# Fitting a minibinder to an alpha/beta hydrolase

The surface covered by this binder, on an alpha/beta hydrolase family protein from Gammaproteobacteria, brought together the target's N-terminal segment, the end of an early helix and a helix near the C-terminus. Aromatic and aliphatic side chains lay in the middle, with charged ones around them.

Target sequence: MAADRQFLILPGWQGSGPDHWQSHWQACLPGAERLQVADWHQPDPTDWLQALDQQVSQAEKPLVLIAHSLGCINLVRWAAQASPAQLQKLEAALLVAPADVERTGCPSALLPFAPIPQTPLAFPALVLGSLNDPAASAERVAELAGYWQVEHQILGAVGHINVASGHHRWEEGFYWLYRLLKEADTSVRAA

Starting 65-residue minibinder: MLTEREKYLSLYLSTGNLEALDAYEDYLEENGYEDFTDEDFDFDAFLDSPEGGELAEEYRAAIAE

A model of the two together, with the target as the first chain:
Amino acid sequence: MAADRQFLILPGWQGSGPDHWQSHWQACLPGAERLQVADWHQPDPTDWLQALDQQVSQAEKPLVLIAHSLGCINLVRWAAQASPAQLQKLEAALLVAPADVERTGCPSALLPFAPIPQTPLAFPALVLGSLNDPAASAERVAELAGYWQVEHQILGAVGHINVASGHHRWEEGFYWLYRLLKEADTSVRAA
Amino acid sequence: MLTEREKYLSLYLSTGNLEALDAYEDYLEENGYEDFTDEDFDFDAFLDSPEGGELAEEYRAAIAE
């Protein structure tokens, strides 16, 4: 069977190293690609936005975006200024542990990504949060999902859903990806 | 190293055959498993079962290449 969609991995600050679940998923999902940016460690919001914009514009298949942390913020910043034609290329987006770049104590390297857009997303999406994520409270995740008019789930005390919290393979995440795609497919068929 | 379950799930997530994954989720629920990560679930035995035999036909064809 040939792949009917293109998975695109959107890492966060400092990228996603080989032990990160995003790197494992990239190896699992046939044809999955990873966003390329100039610098993962000194993130530039203009560069990150342009990189995503170019990748979406070049897509030949429906895109499923899999974003983590700051990558979630890059995605919503891009979506807030994308054209309708670009937005129609997105089949769905999984936003894992969005980084609250407006929180007290946010690292200075991430502050240029503020403010976080409060515009609704024009594509199916699922936001996953954590009860004990130092980068965003569960209440903040719910608030952000409300602004974006998308569903969210709080997965319990799972940290920032990264290597430090033990999320190397993260097979449970495939269930959430399945749930997202099932909801996206149902929405298309109902329309 | 990818497990057989990971290869199975990745194939159907990639091709958009969600009906196969719906049937897999239904099988898990009917047999008392909560989700794809249930460690007590024997995925290899599922592949050998009548339900797995039907659902895994496309998977087996894909990995034969």
């Amino acid at each position: 069977m040939a792949a009917d969609r293109q998975f695109l991995i959107l890492p966060g600050w400092q990228g996603s190293g080989p032990d990160h679940w995003q790197s494992h998923w990239q190896a699992c999902l046939p044809g999955a690609e990873r966003l390329q940016v100039a610098d993962w460690h000194q993130p530039d919001p203009t560069d990150w936005l342009q990189a995503l914009d170019q990748q979406v514009s070049q897509a030949e298949k429906p895109l499923v975006l899999i974003a983590h942390s700051l990558g979630c913020i890059n995605l919503v910043r891009w979506a807030a200024q994308a054209s309708p034609a670009q937005l129609q290329k997105l089949e769905a987006a999984l936003l894992v542990a969005p980084a609250d770049v407006e929180r007290t104590g946010c690292p200075s390297a991430l502050l240029p990504f503020a403010p976080i857009p409060q515009t609704p997303l024009a594509f199916p999406a699922l936001v996953l949060g954590s009860l004990n994520d130092p980068a965003a409270s569960a209440e903040r995740v719910a608030e952000l999902a409300g602004y974006w008019q998308v569903e969210h789930q709080i997965l319990g005390a799972v940290g920032h859903i990264n290597v430090a919290s033990g999320h190397h393979r993260w097979e449970e995440g495939f269930y959430w990806l399945y749930r997202l795609l099932k909801e996206a497919d149902t929405s298309v068929r109902a329309a | 190293m990818l497990t057989e379950r990971e290869k199975y799930l990745s194939l159907y997530l990639s091709t958009g055959n969600l009906e196969a994954l719906d049937a897999y989720e239904d099988y898990l629920e009917e047999n008392g498993y909560e989700d794809f990560t249930d460690e007590d679930f024997d995925f290899d035995a599922f592949l050998d079962s009548p339900e797995g035999g039907e659902l895994a036909e496309e998977y087996r064809a894909a990995i034969a290449e």

All structures and binding outcomes here came from computed models of the complex, and none was measured. Each design was made from the current lead, the best so far, and compared with it.

## The first helix and the loops

The first design made the replacement S10A. Binder Ser10 had rested against target Cys28 and Leu29 and hydrogen-bonded to the Cys28 backbone. S10A was predicted to weaken binding greatly, and the starting design stayed the lead. The variant could not be placed reliably on the target. Loss of the hydroxyl's hydrogen bond may have mattered, at least in this sequence.

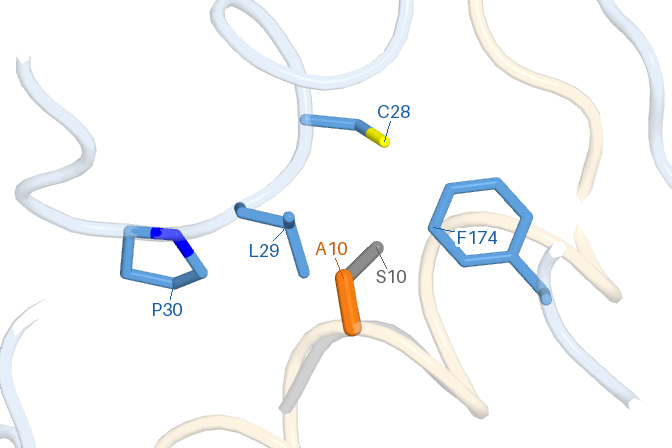
S10A near target Cys28, Leu29, Pro30 and Phe174, with the old side chain gray, the new one orange and target residues blue. Each close-up shows one of several predicted models, with close polar atoms joined by dashes; the text follows the consensus of the predictions, so the two can differ.

T15S removed a methyl group from binder Thr15, which touched target Met1 from the end of the first helix. For predicted binding, the replacement was beneficial, and this design became the current lead. Ser15 still touched Met1, and binder Leu13 gained a contact with target Leu29. The smaller side chain may have let the helix settle more snugly.

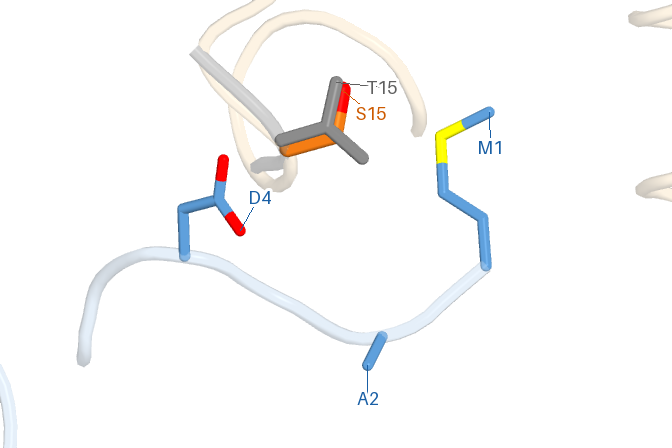
T15S beside target Met1, Ala2 and Asp4.

T37S made the same trim at binder Thr37, a loop residue lying against target Glu171. In the model, it left the binder holding less tightly, and it was set aside. Ser37 touched both Glu171 and Glu172, so the contacts did not explain the decline.

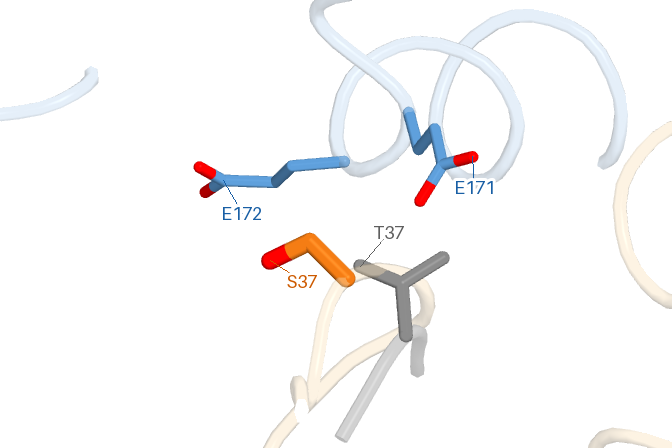
T37S beside target Glu171 and Glu172.

L13K changed binder Leu13, which sat among target Leu29, Phe174, Leu177 and Tyr178 while its backbone hydrogen-bonded to target Arg5. The replacement sharply weakened predicted binding, and leucine stayed. No dependable pose emerged. The likely cause was the cost of stripping water from a charged amine to bury it among hydrophobic groups.

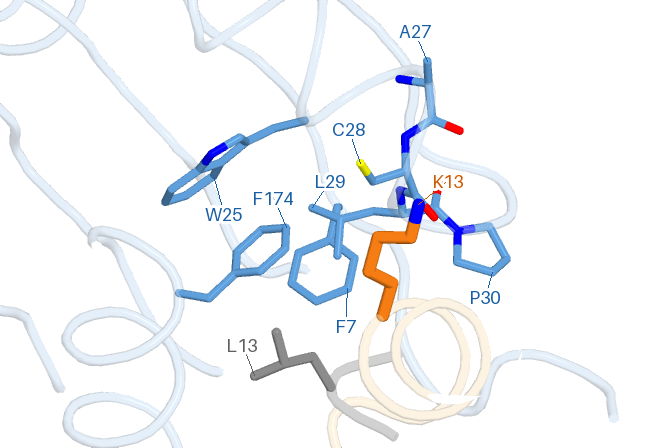
L13K laid onto the earlier design's pose, near target Phe7, Cys28, Leu29 and Phe174.

T3V replaced binder Thr3, a loop residue that only grazed target Arg169 and Glu171. For modelled binding it was very harmful, and it was dropped. The binder's placement became uncertain, which such faint contacts could not explain. A threonine just before a helix often caps it with its hydroxyl, so valine may have removed an internal support.

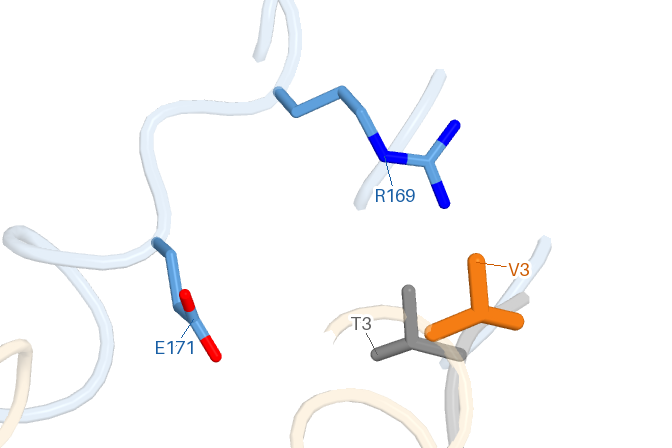
T3V near target Arg169 and Glu171.

The next design combined S10A, F36W and T37S. Binder Ser10 had contacted target Cys28 and Leu29, Phe36 had lain against target Phe174, Tyr175 and Tyr178, and Thr37 had touched target Glu171. Together the replacements left the binder with a tighter predicted hold, and all three entered the current lead.

Ala10 kept its neighbors without the hydrogen bond, Trp36 met the same three aromatic residues, and Ser37 touched target Glu172. Binder Asp35 now lay near that acid too, and binder Glu25 lost a hydrogen bond to target Tyr178. Since S10A and T37S had each done harm alone, the larger ring was a plausible source of the gain, though this design could not separate the three.

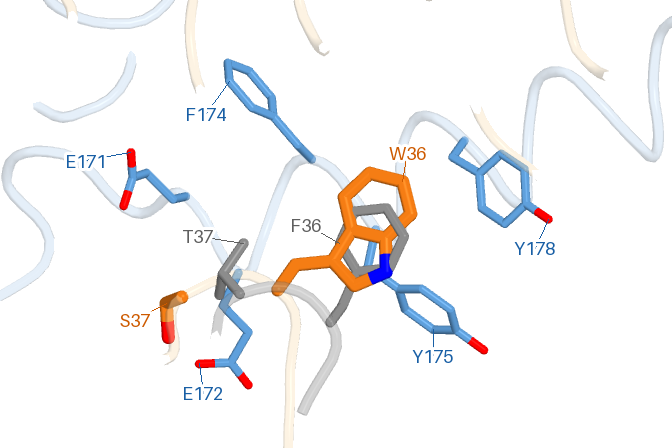
F36W and T37S beside target Glu171, Glu172, Phe174, Tyr175 and Tyr178.

## The rim and beyond

D35S removed the negative charge of binder Asp35, in the loop close to the likewise negative target Glu172. It left predicted binding about as it was and was not adopted. Ser35 only brushed Glu172. The repulsion had probably cost little, as is common where water screens exposed charges.

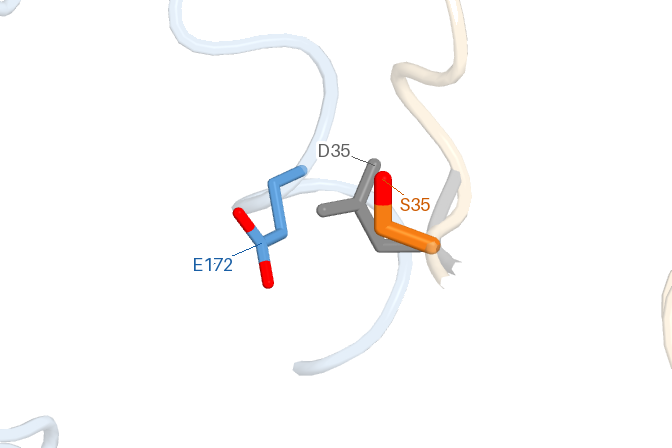
D35S beside target Glu172.

E58I altered binder Glu58, which reached from the fourth helix to target Met1. For computed binding the replacement was harmful, and glutamate was retained. Ile58 scarcely reached the methionine. Although more hydrophobic, the branched side chain may have been too short to maintain the contact.

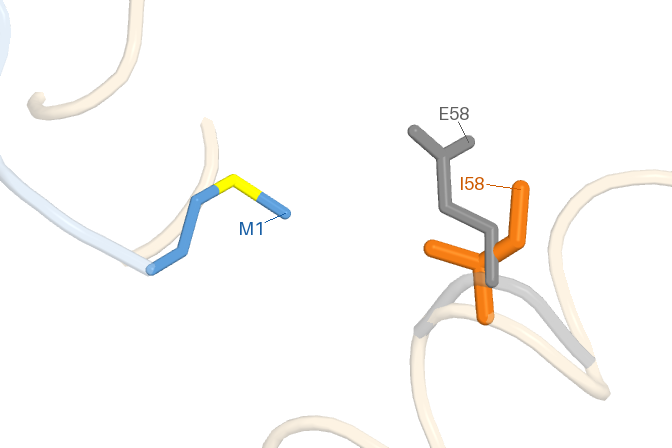
E58I beside target Met1.

E51Y put an aromatic ring at binder Glu51, a loop position with no consistent target contact. The binder was expected to hold about as tightly as before, and the current lead stood. Tyr51 found no steady partner either. Binder Ser15 lost its contact with target Met1, apparently at little cost.

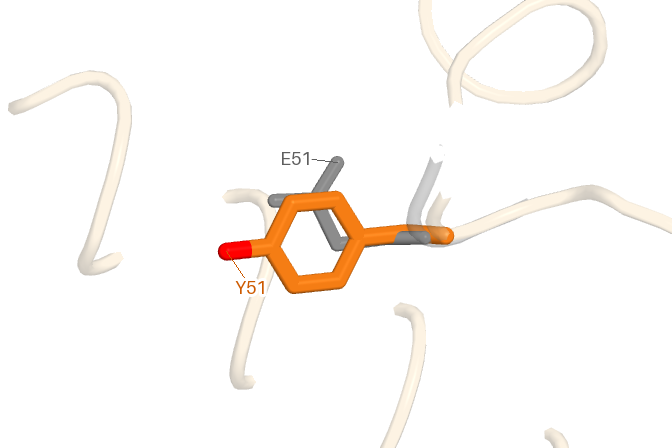
E51Y, with no target residue close enough to be drawn.

## The aromatic patch and its neighbors

W36L exchanged binder Trp36, which lay against target Phe174, Tyr175 and Tyr178, for an aliphatic residue. It greatly weakened modelled binding and was discarded. Leu36 still touched all three, while binder Asp22 gained packing against target Lys182, and binder Asp35 traded its proximity to target Glu172 for contact with Tyr175. Leucine probably covered the aromatic patch less fully, despite having the same neighbors.

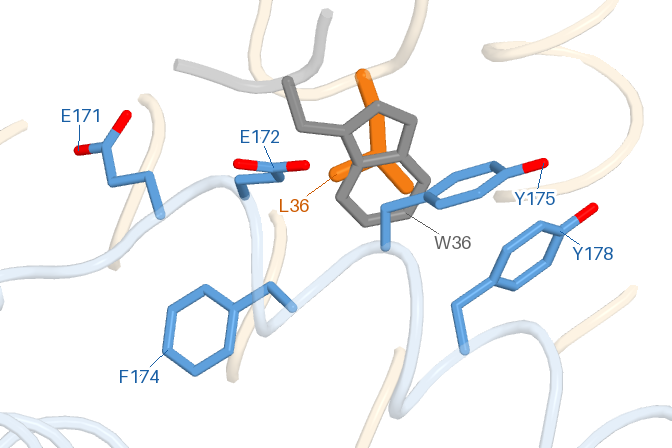
W36L against target Phe174, Tyr175 and Tyr178.

Another design joined E6F, A10L and E25F. Binder Glu6 had hydrogen-bonded to target His24 and formed a salt bridge with Arg169, while lying against Glu171. Binder Ala10 had touched target Cys28 and Leu29, and Glu25, in the binder's second helix, had skimmed target Tyr175 and Tyr178. For predicted binding the combination was very harmful, and none of it was kept.

All three new side chains found partners on the target: Phe6 met Cys28, Glu171 and Phe174, Leu10 added Phe174, and Phe25 lay against both tyrosines. However, the polar bonds of Glu6 vanished, as did the backbone hydrogen bond from binder Met1 to target Arg169. Binder Leu13 also lost target Leu29, and Trp36 lost target Tyr175. The added bulk seemed to displace better interactions, although no single replacement could be blamed.

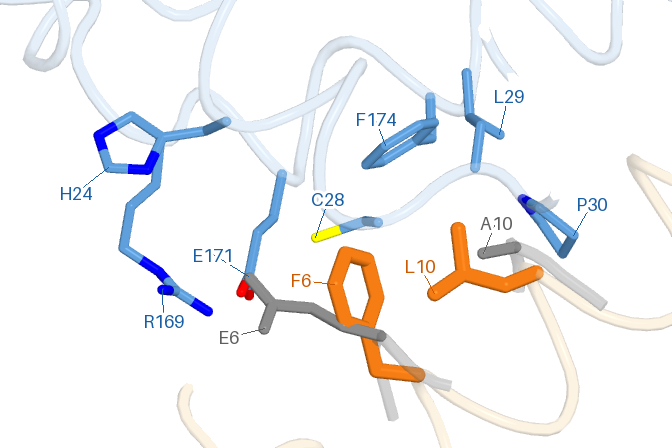
E6F and A10L near target His24, Cys28, Leu29, Arg169, Glu171 and Phe174.

L13A shortened binder Leu13 where it nestled among target Leu29, Phe174, Leu177 and Tyr178. By prediction, it left the binder attached far less tightly, so leucine again stayed. Ala13 kept the backbone hydrogen bond to target Arg5 but none of the packing, and binder Leu9 lost contact with target Phe174. Taken with L13K, this suggested that the position needed both bulk and hydrophobicity.

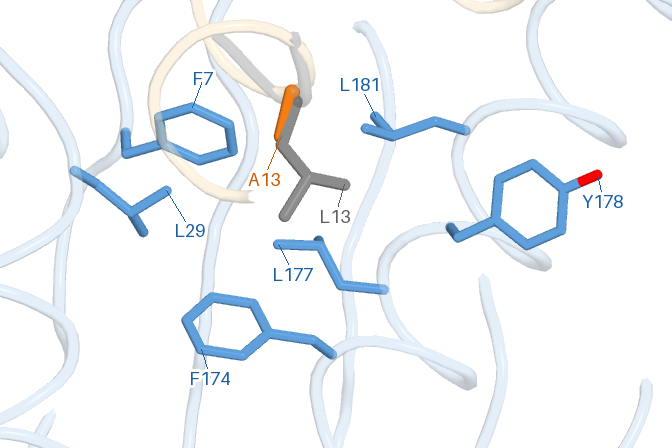
L13A among target Phe7, Leu29, Phe174, Leu177, Tyr178 and Leu181.

W36F restored the original phenylalanine where binder Trp36 met target Phe174, Tyr175 and Tyr178. The reversal greatly weakened computed binding, and tryptophan was kept. Phe36 touched the same residues, so, as with leucine, the difference probably lay in how much surface the side chain covered. This design isolated one part of the earlier triple replacement: with Ala10 and Ser37 present, the current lead depended on Trp36.

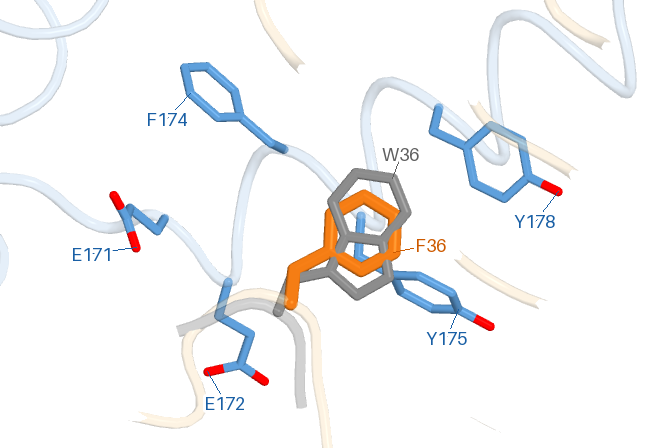
W36F against target Phe174, Tyr175 and Tyr178.

## Charges along the first helix

R5H, A10K and D35S came together in one design. Binder Arg5 had formed a salt bridge with target Glu171, Ala10 had touched target Cys28 and Leu29, and Asp35 had sat near target Glu172. For modelled binding the set was very harmful, and the current lead was unchanged. There was no trustworthy pose from which to read contacts. Because D35S alone had made little difference, suspicion fell on shortening the bridging arginine, forcing lysine against a nonpolar surface, or both.

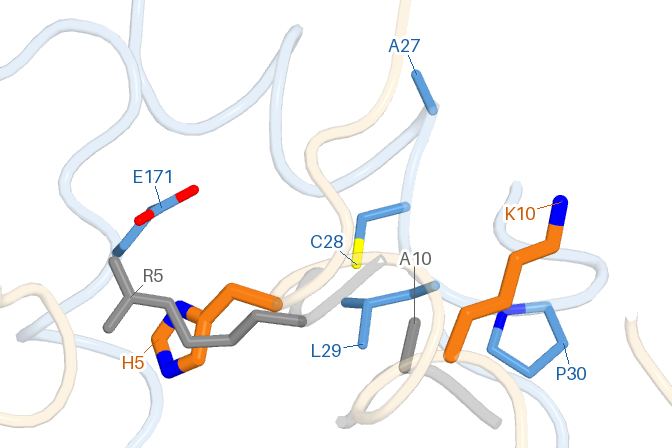
A10K and R5H near target Ala27, Cys28, Leu29, Pro30 and Glu171.

E6N put a shorter, neutral side chain in place of binder Glu6, the partner of target His24 and Arg169 and a neighbor of Glu171. It was predicted to leave the binder holding far less tightly and was not carried forward. The model gave no convincing placement. Asparagine could not form the salt bridge, and that loss probably outweighed any relief of repulsion from Glu171.

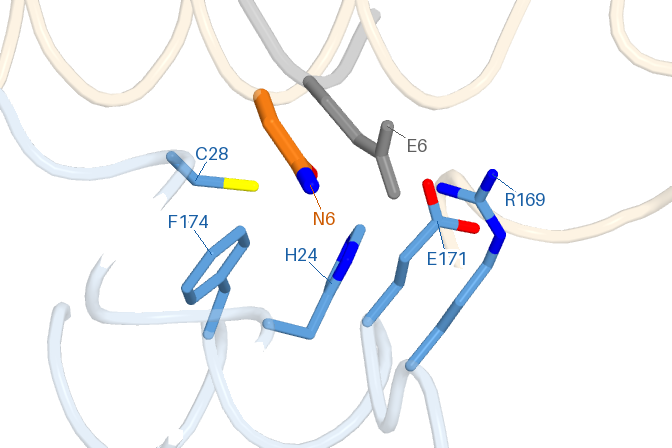
E6N laid onto the earlier design's pose, near target His24, Arg169 and Glu171.

## The fourth helix

L55F enlarged binder Leu55, which had no lasting contact with the target. The replacement strengthened predicted binding, and this design became the current lead. Phe55 had no steady target contact either, but binder Leu11 now touched target Met1. The ring may have adjusted the binder's internal packing, though the contacts offered only this indirect clue.

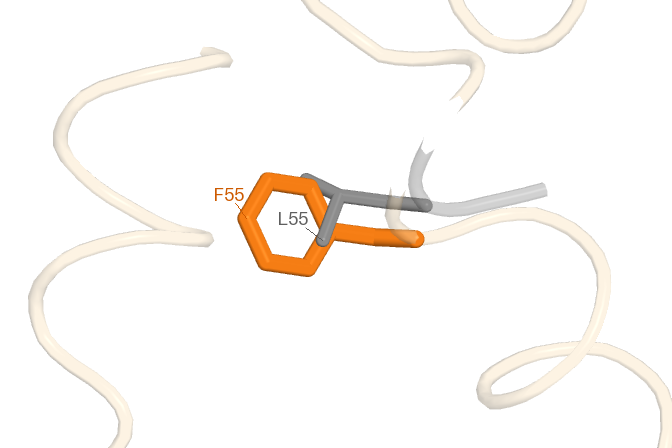
L55F, with no target residue close enough to be drawn.

## The whole interface

That design was the best overall, carrying S10A, T15S, F36W, T37S and L55F. Its predicted binding was far better than that of the starting design, and its interface was modelled with confidence.

Final sequence: MLTEREKYLALYLSSGNLEALDAYEDYLEENGYEDWSDEDFDFDAFLDSPEGGEFAEEYRAAIAE

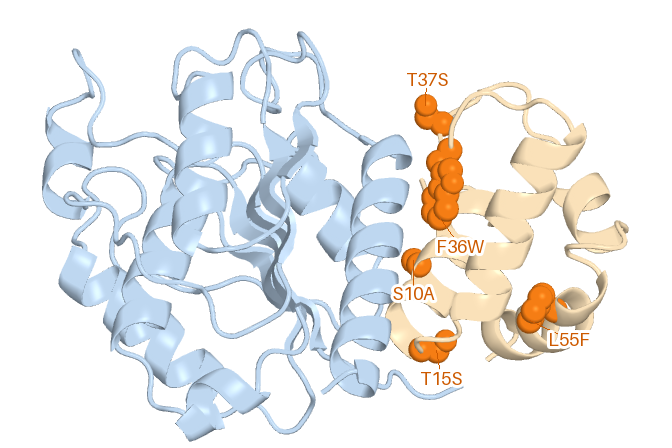
The final complex, with the target pale blue, the binder pale orange and side chains that differ from the start as orange spheres.

The predictions favored a binder with two hydrophobic anchors: leucine at position 13, among target Leu29, Phe174, Leu177 and Tyr178, and tryptophan at 36, across target Phe174, Tyr175 and Tyr178. Beside these they favored glutamate at binder position 6, reaching target His24 and Arg169. Binder position 10 was small in every lead, though alanine succeeded only in the company of Trp36 and Ser37. The case against larger residues there, like that for keeping binder Arg5, rested on combined replacements. Farther out, the models preferred binder Thr3, Ser15, Phe55 and Glu58.

The predictions argued against charging or shrinking binder position 13, shrinking position 36, and trading established polar contacts for hydrophobic bulk.